# Changing a nanobody's side chains against a YpeB-like protein

The target was a YpeB-like protein from Pseudomonadota: MTTCTKPAQRWAAVILTLAMMPMGARAQATEELSPALLGELMGFVQNAYFNANRIADMPQFPTDRAASQPEVLEAVASALRVRQRACTSVVKVDYADDSGNMLDISCVGGNYRVDAKSGKITP

The starting binder was a 117-residue nanobody: EVQLVESGGGLVQPGGSLRLSCAASGGTFSNYAMGWFRQAPGKEREFVAAIIWSSGNTAYADSVKGRFTISADNSKNTAYLQMNSLKPEDTAVYYCAKMLFGQATDWGQGTLVTVSS

Here is the predicted structure of the unmutated complex.
């Protein structure tokens, strides 16, 4: 029987104390997004950071609760900026078609169509 | 609780190949990734490769790109690292990790790979 005794990973310098996430920081989107759409956005964030080869810089989401819409939208803006697209903040997200993974993201700074499954961004 | 068990390490000559496996058990998230890291003696642990379970999207450290291939079998909850054209500088303890949005949340115990003539 082998136990996993690896110490907490210090190399990532990733702090899991997300109970202090700034709940006062609100997303700029004007409408409440469904949990399914928020999940697609989180998938996009992860794929975008993989595509940029910036895994270590990926935003952290809470592990002891669901991520809030402001947290997800801030991560989306960061992912777009890592992918060299202007996005001060996300103001609107819609499904682009009925595939479920193609999304239209409107930002302060630009409007983008993304494939949440692959992380591709147009333009 | 997730448990990760690495296997496949061993002694191999330069230019040889090894395949590492990381079997995962316990809870899963559709958006998590599995990664491989390595730590050579006297050095800090470094990223090697990762794969996102849901998309199959991969990332590699520059030092292994073109020589190592990460893959996954979702039906077996197992990630694989195929290591080809091995060099002495690839000698390290290799760790698999479950990663959720840029954060390693669980680590395996490690498997030793020694590349030596």
């Amino acid at each position: 029987m082998t136990t996993c005794t690896k110490p907490a990973q210090r190399w990532a310098a990733v702090i899991l104390t997300l109970a202090m996430m700034p709940m006062g920081a609100r997303a700029q989107a004007t409408e409440e997004l469904s949990p399914a759409l928020l999940g697609e956005l989180m998938g996009f964030v992860q794929n975008a950071y993989f595509n940029a080869n910036r895994i270590a810089d990926m935003p952290q989401f809470p592990t002891d609760r669901a991520a809030s819409q402001p947290e997800v939208l801030e991560a989306v803006a960061s992912a777009l900026r890592v992918r060299q697209r202007a996005c001060t903040s996300v103001v609107k997200v819609d499904y682009a078609d009925d595939s479920g993974n193609m999304l239209d993201i409107s930002c302060v700074g630009g409007n983008y169509r993304v494939d949440a499954k692959s992380g591709k961004i147009t333009p | 609780e997730v448990q990760l068990v690495e296997s496949g390490g061993g002694l191999v000559q330069p230019g040889g190949s090894l395949r590492l496996s990381c079997a995962a058990s316990g809870g899963t998230f559709s958006n998590y990734a599995m990664g491989w890291f390595r730590q050579a003696p006297g050095k800090e642990r470094e990223f090697v490769a990762a794969i996102i379970w849901s998309s199959g999207n991969t990332a590699y450290a520059d030092s292994v790109k073109g020589r190592f291939t990460i893959s996954a079998d979702n039906s077996k909850n197992t990630a694989y690292l195929q290591m080809n054209s091995l060099k002495p500088e690839d000698t390290a303890v290799y760790y698999c990790a479950k990663m959720l949005f840029g954060q390693a949340t669980d680590w395996g115990q490690g498997t030793l790979v020694t590349v030596s003539s």

The site combined a helical stretch of the target, carrying Met42, Gln46, Asn47, Phe50, Asn51 and Ile55, with loop residues including Met58 and Phe61. The binder's Ala33, Ala50, Ile52, Asn57 and Ala59 surrounded target Phe50, and its framework Phe47 met target Ile55. Binder Ser55 and Asn57 made hydrogen bonds to the helix, while CDR3 reached toward the loop.

All structures and binding changes described here were predicted by a computational model, not observed in experiments. Each design was made from the best one so far, called the reference, and compared with it. Numbering is sequential along each chain and follows no antibody scheme.

## 1. A33T

Binder Ala33, in CDR1, rested against target Phe50. Changing it to threonine was computed to be unfavorable, and the starting binder remained the reference.

Thr33 kept the contact and added a hydrogen bond to target Gln46. A new hydrogen bond need not be a net gain: the branched side chain may have been awkward to fit beside the ring.

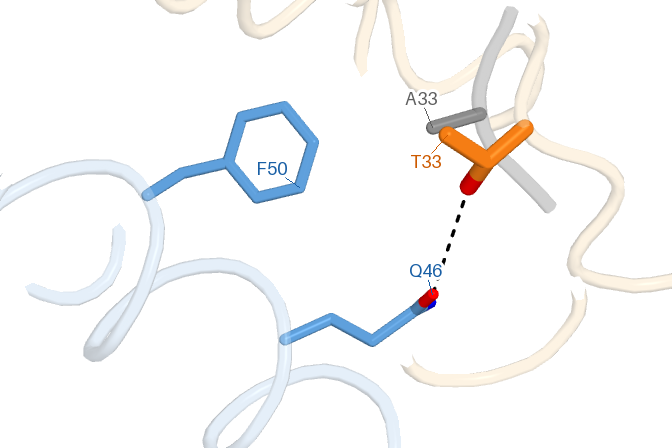
Binder change A33T with target Gln46 and Phe50, showing the old side chain in gray, the new one in orange and target residues in blue. The close-ups each come from a single predicted structure, whose polar contacts are dashed; only those that persist from model to model count as bonds in the text.

## 2. M99I and F101I

In CDR3, Met99 only grazed target Gln46. Binder Phe101 lay against target Met42, Gln46, Met58 and Phe61, and its backbone hydrogen-bonded to Gln46. With isoleucine at both positions, the design was predicted to bind much worse and was dropped.

The model could not place this binder reliably. Isoleucine branches close to the backbone and might have disturbed the loop, but neither change could be blamed individually.

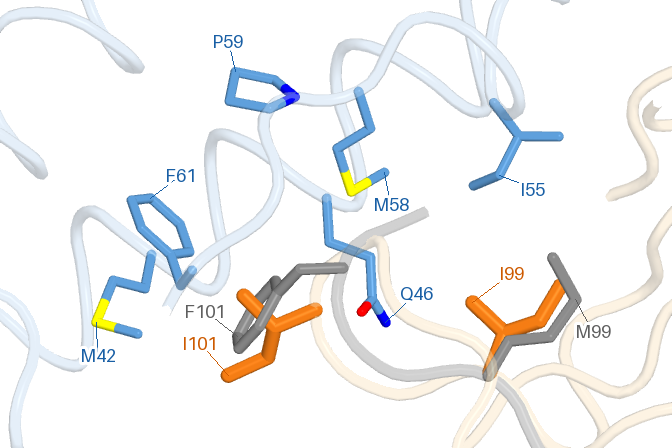
Binder changes M99I and F101I with target Met42, Gln46, Met58 and Phe61.

## 3. A33L and I52V

This design enlarged Ala33, which touched target Phe50, and shortened CDR2's Ile52, which touched target Gln46, Asn47 and Phe50. The pair was computed to be strongly unfavorable, so the reference stood.

No dependable binding arrangement emerged. Leucine may have crowded the ring, valine may have left a gap, or both.

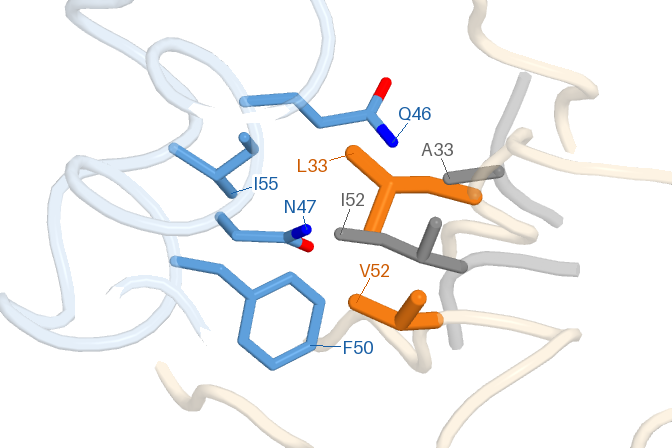
Binder changes A33L and I52V with target Gln46, Asn47, Phe50 and Ile55.

## 4. A33L and I52Y

Leucine again replaced Ala33 beside target Phe50, while Ile52, lying along target Gln46, Asn47 and Phe50, became tyrosine. This design was predicted to bind far worse and was set aside.

Its position on the target was also uncertain. The shared A33L was a plausible cause in both designs, although it was never tested alone.

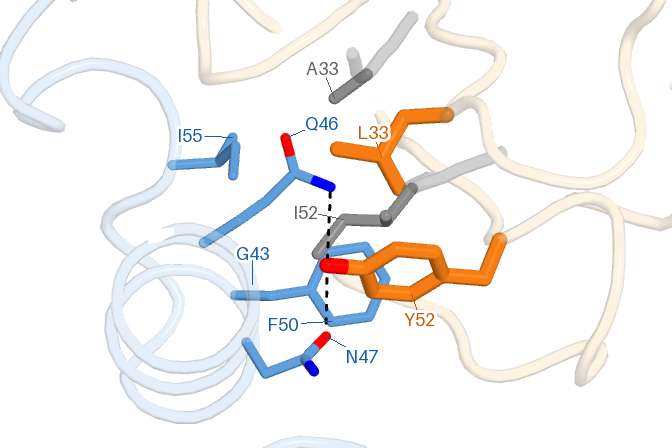
Binder changes A33L and I52Y with target Gly43, Gln46, Asn47 and Phe50.

## 5. L100W

Leu100, in CDR3, made only marginal contact with target Gln46. A tryptophan here was computed to be strongly favorable, and this design became the reference.

Trp100 lay against target Met42 and Thr63 and hydrogen-bonded to the target backbone at Phe61 and Pro62. Its broad ring, which carries an NH donor, probably engaged surface that leucine had left unused. The gain came even though binder Phe101 lost its backbone hydrogen bond to target Gln46.

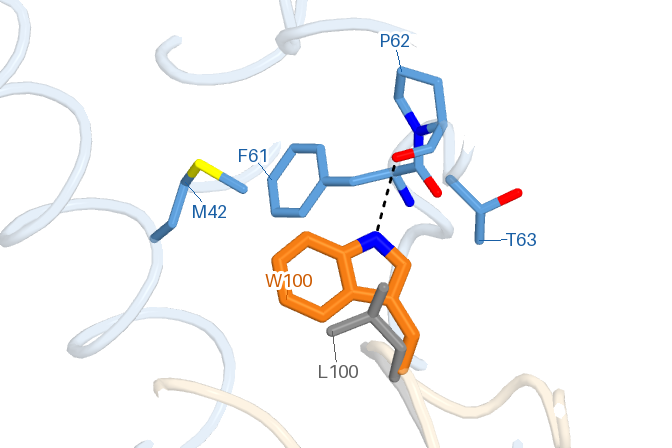
Binder change L100W with target Met42, Phe61, Pro62 and Thr63.

## 6. F101W and Q103N

Binder Phe101 sat among target Met42, Gln46, Met58 and Phe61. Binder Gln103 touched target Gln60 and hydrogen-bonded to the backbone of Phe61. Changing them to tryptophan and asparagine gave a design predicted to bind much worse, and neither change was kept.

Both new residues retained the old contacts. Trp101 added a hydrogen bond to the backbone of target Met42, and Asn103 added one to target Gln60 while also touching Thr63. These contacts did not explain the loss.

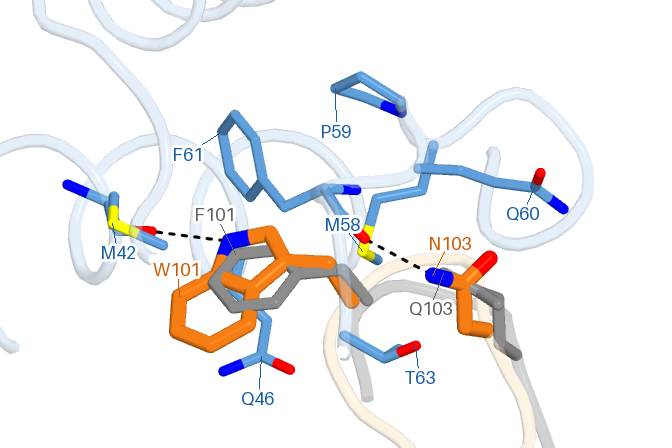
Binder changes F101W and Q103N with target Met42, Gln46, Met58, Gln60, Phe61 and Thr63.

## 7. Q103R

Gln103, which met target Gln60 and bonded to the backbone of Phe61, was changed to arginine. Predicted binding was about the same, and the reference kept glutamine.

Arg103 merely brushed target Gln60, Phe61 and Thr63. Since the hydrogen bond disappeared without a clear cost, it probably contributed little.

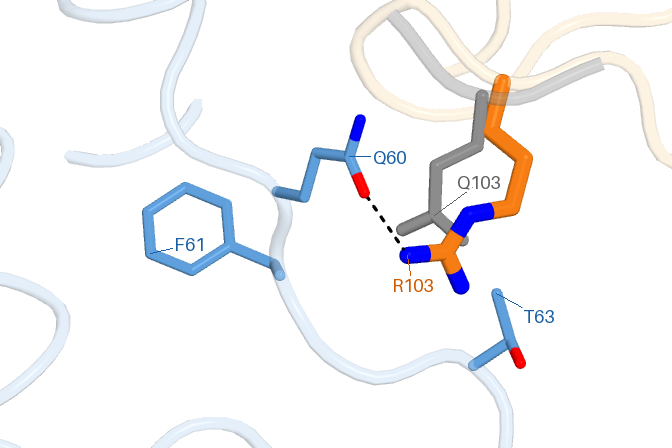
Binder change Q103R with target Gln60, Phe61 and Thr63.

## 8. I51M and A59F

In CDR2, Ile51 had only a faint contact with target Phe50, whereas Ala59 sat against target Phe50 and Ile55. Methionine and phenylalanine at these positions were computed to be strongly unfavorable, leaving the reference unchanged.

The binder moved. Its Phe59 met target Asn47 and Phe50, its Phe47 also reached target Phe50, and Met51 made no consistent contact. Binder Ile52 came away from target Asn47 and Phe50, and Ser55 lost its hydrogen bond to that asparagine. The added ring may have displaced CDR2, though the pairing left the cause open.

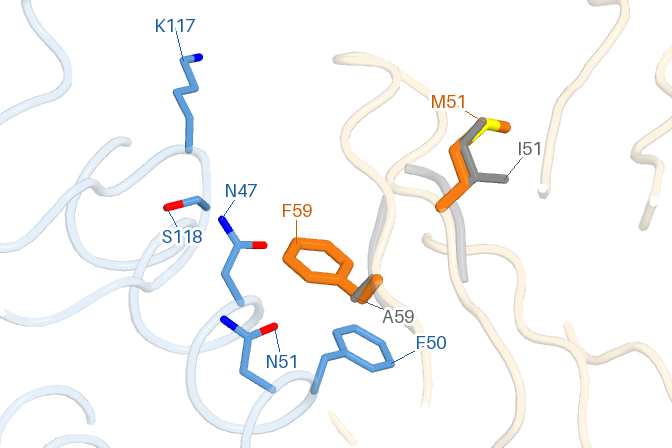
Binder changes I51M and A59F with target Asn47, Phe50 and Asn51, the old binder overlaid on the new pose.

## 9. A50Q and A59M

Binder Ala50 and Ala59 both touched target Phe50, and Ala59 also touched Ile55. The design with glutamine and methionine in their places was predicted to bind far worse and was discarded.

The model found no trustworthy placement. Two long side chains probably exceeded the room around the target's ring.

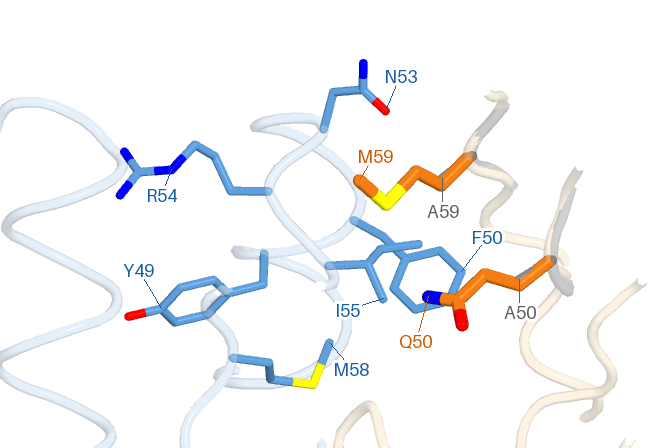
Binder changes A50Q and A59M with target Phe50, Asn53 and Ile55, the variant overlaid on the earlier design's pose.

## 10. F101W

Phe101, in contact with target Met42, Gln46, Met58 and Phe61, was changed to tryptophan on its own. The change was computed to be unfavorable and was not carried forward.

Trp101 kept those partners and bonded to the backbone of target Met42, but binder Trp100 lost its contact with that methionine. The neighboring tryptophans may have competed for space. The loss was smaller than in design 6, suggesting that Q103N had added to the cost there.

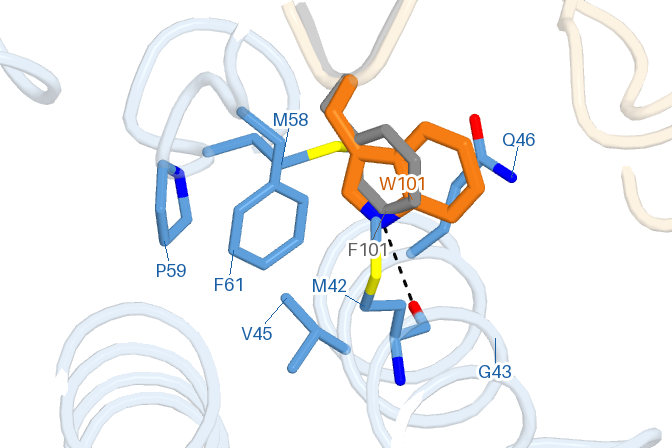
Binder change F101W with target Met42, Gln46, Met58 and Phe61, the old binder overlaid on the new pose.

## 11. N31K and F101L

Asn31, in CDR1, just reached target Gln46, while Phe101 lay against target Met42, Gln46, Met58 and Phe61. With lysine and leucine in their places, the design was predicted to bind better and became the reference.

The binder settled into a different position. Lys31 and Leu101 each hydrogen-bonded to target Gln46 through their backbones, and Leu101 still touched target Met42, Met58 and Phe61. Binder Ala33 regained contact with target Phe50, and Asn57 bonded to the backbone of target Ser118. Trp100 gained contact with target Gln46 but gave up Thr63 and its bonds to Phe61 and Pro62.

A smaller hydrophobic residue at 101 may have allowed this reseating, but the benefit could only be assigned to the pair.

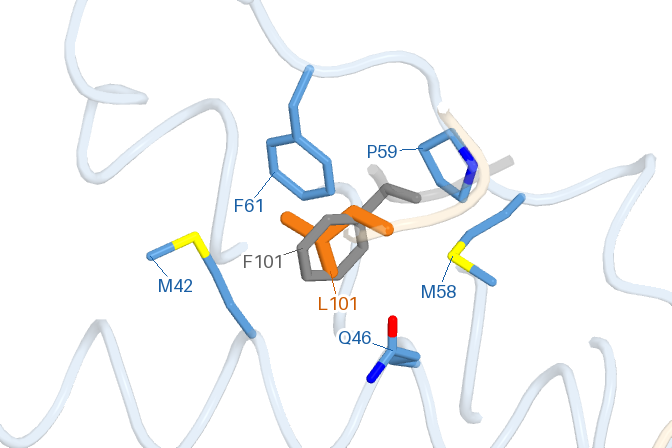
Binder change F101L with target Met42, Gln46, Met58, Pro59 and Phe61.

## 12. Y32N

Tyr32, in CDR1, lay at the very edge of target Gln46. Its change to asparagine was computed to be roughly neutral and was not adopted.

Asn32 had no lasting contact with the target, so the tyrosine ring had probably added little to the interface.

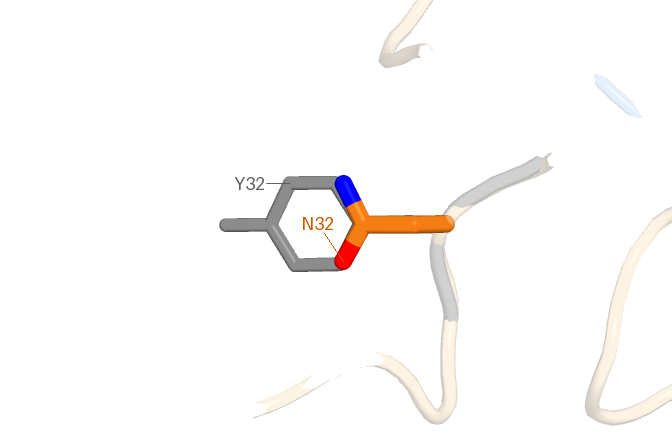
Binder change Y32N, with no target residue close enough to be drawn.

## 13. W100Y

Trp100 now rested against target Met42 and Gln46. The design with tyrosine here was predicted to bind about equally well, and the reference retained tryptophan.

Tyr100 touched Gln46 but not Met42, while binder Leu101 gained a packing contact with Gln46. Together with design 5, this suggested that an aromatic ring mattered more than the exact contacts tryptophan made.

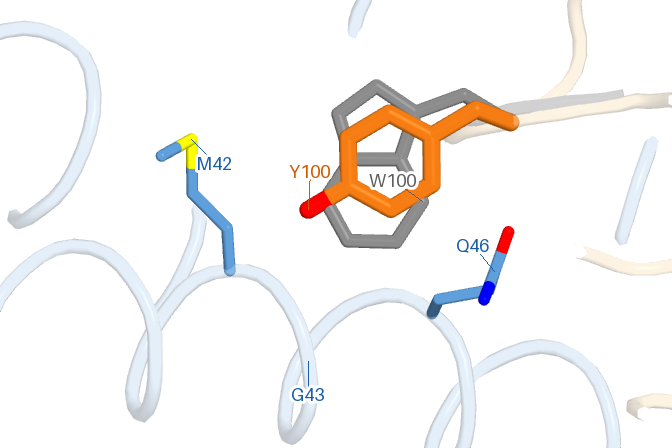
Binder change W100Y with target Met42, Gly43 and Gln46.

## 14. F29L and M34L

Neither Phe29 nor Met34, both in CDR1, consistently touched the target. Changing both to leucine left predicted binding essentially unchanged, and the reference stayed.

The leucines also remained clear of the interface. These positions usually face into a nanobody's fold, where other hydrophobic residues can often serve.

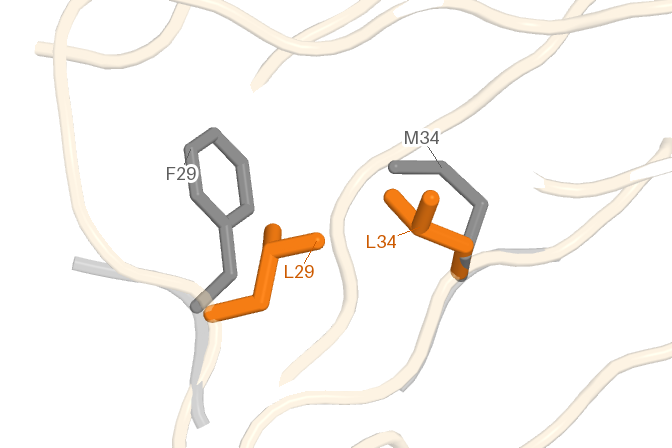
Binder changes F29L and M34L, with no target residue close enough to be drawn.

## 15. A50L

Binder Ala50 sat directly against target Phe50. A leucine here was computed to be highly unfavorable, so alanine stayed.

The complex could no longer be modelled with confidence. Leucine is as nonpolar as the position could need, which pointed to size as the likely problem, consistent with the glutamine in design 9.

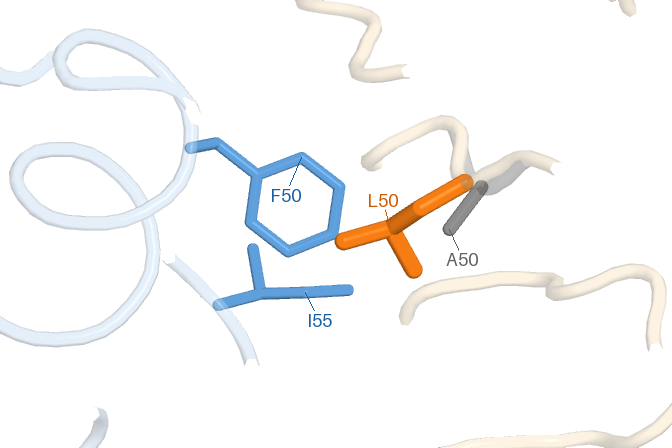
Binder change A50L with target Phe50 and Ile55, the variant overlaid on the earlier design's pose.

## 16. A33V

Ala33, beside target Phe50, was changed to valine. The design was predicted to bind much worse and was not kept.

Val33 touched target Gln46 and Phe50, but the binder shifted, bringing its Ser54 to the backbone of target Lys117 and its Ser55 to target Ser118. Binder Phe47 lost target Ile55, Ile52 lost target Gln46, and Ser55 lost its hydrogen bond to target Asn47. As with threonine and perhaps leucine, extra bulk at 33 seemed to disrupt a close fit.

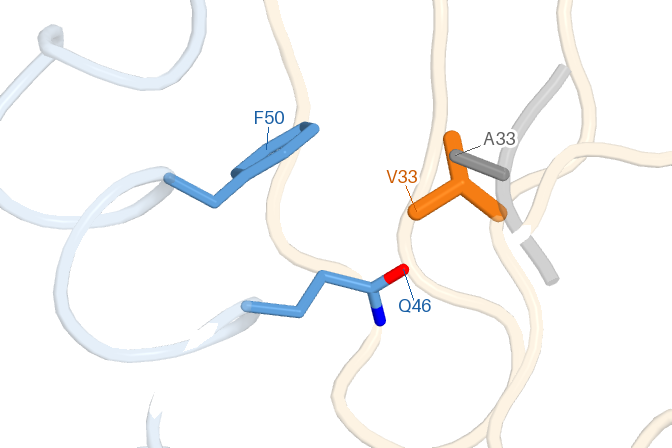
Binder change A33V with target Gln46 and Phe50.

## 17. A59M

Here Ala59, which touched target Phe50 and Ile55, became methionine with no accompanying change. This was computed to be strongly unfavorable, and the reference held.

Met59 reached the same residues. However, binder Phe47 separated from target Ile55, and the backbone of binder Tyr60 lost a hydrogen bond to target Asn53. The longer side chain probably propped the framework away from the target.

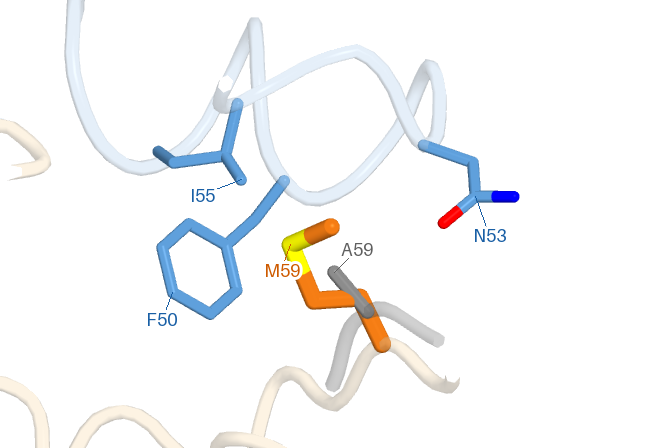
Binder change A59M with target Phe50, Asn53 and Ile55.

## 18. A59F

Phenylalanine alone replaced Ala59 next to target Phe50 and Ile55. The design was predicted to bind far worse and was dropped.

No reliable arrangement was found, presumably because the rigid ring lacked room. This supported the idea that A59F could account for the loss in design 8.

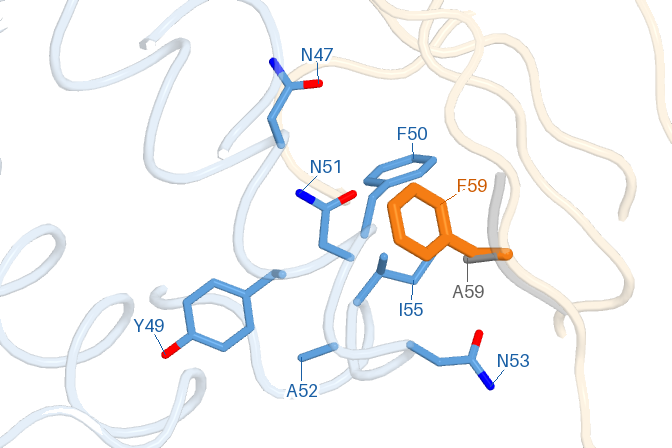
Binder change A59F with target Phe50, Asn53 and Ile55, the variant overlaid on the earlier design's pose.

## 19. A59G

Changing Ala59 to glycine removed the methyl group that met target Phe50 and Ile55. The effect was computed to be about neutral, and the reference kept alanine.

Gly59 only skimmed target Phe50, Asn53 and Ile55. Staying small apparently mattered more here than making contact.

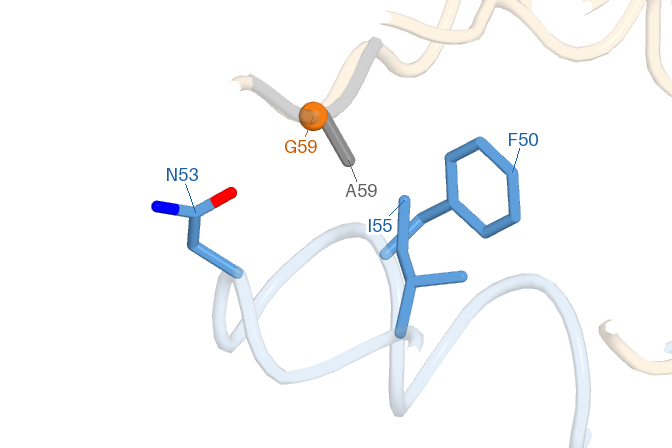
Binder change A59G with target Phe50, Asn53 and Ile55.

## The best design and what the target wants

Design 11, carrying N31K, L100W and F101L, was the best overall. It was predicted to bind far better than the starting nanobody, and its interface was modelled with confidence.

Its sequence was: EVQLVESGGGLVQPGGSLRLSCAASGGTFSKYAMGWFRQAPGKEREFVAAIIWSSGNTAYADSVKGRFTISADNSKNTAYLQMNSLKPEDTAVYYCAKMWLGQATDWGQGTLVTVSS

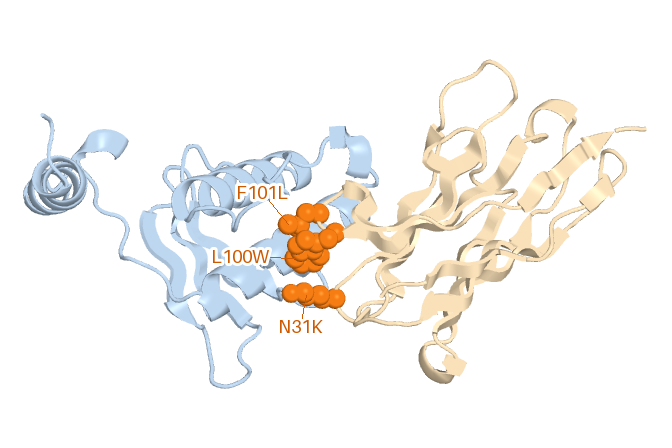
The final complex, with the target in pale blue, the binder in pale orange and the side chains changed by N31K, L100W and F101L as orange spheres.

Around target Phe50, the predictions favored small binder residues: alanine at 33 and 50, and alanine or glycine at 59. Binder Ile52 completed this cradle and was changed only in pairs that were computed to be unfavorable. Binder Phe47 against target Ile55, and the hydrogen bonds from Ser55, Asn57 and Tyr60 to the target's asparagines, appeared worth preserving, though these residues were never varied.

Near target Met42 and Gln46, the predictions favored an aromatic residue at binder position 100, either tryptophan or tyrosine. Beside it, leucine at 101 suited the hydrophobic patch of target Met42, Met58 and Phe61 when paired with Lys31, and the backbones of both residues bonded to target Gln46. Binder positions 29, 32 and 34 tolerated the changes tried, as did 103 with arginine, without predicted gain.

The predictions argued against added bulk around target Phe50, against a second tryptophan at binder position 101, and against judging a change by its new hydrogen bonds alone.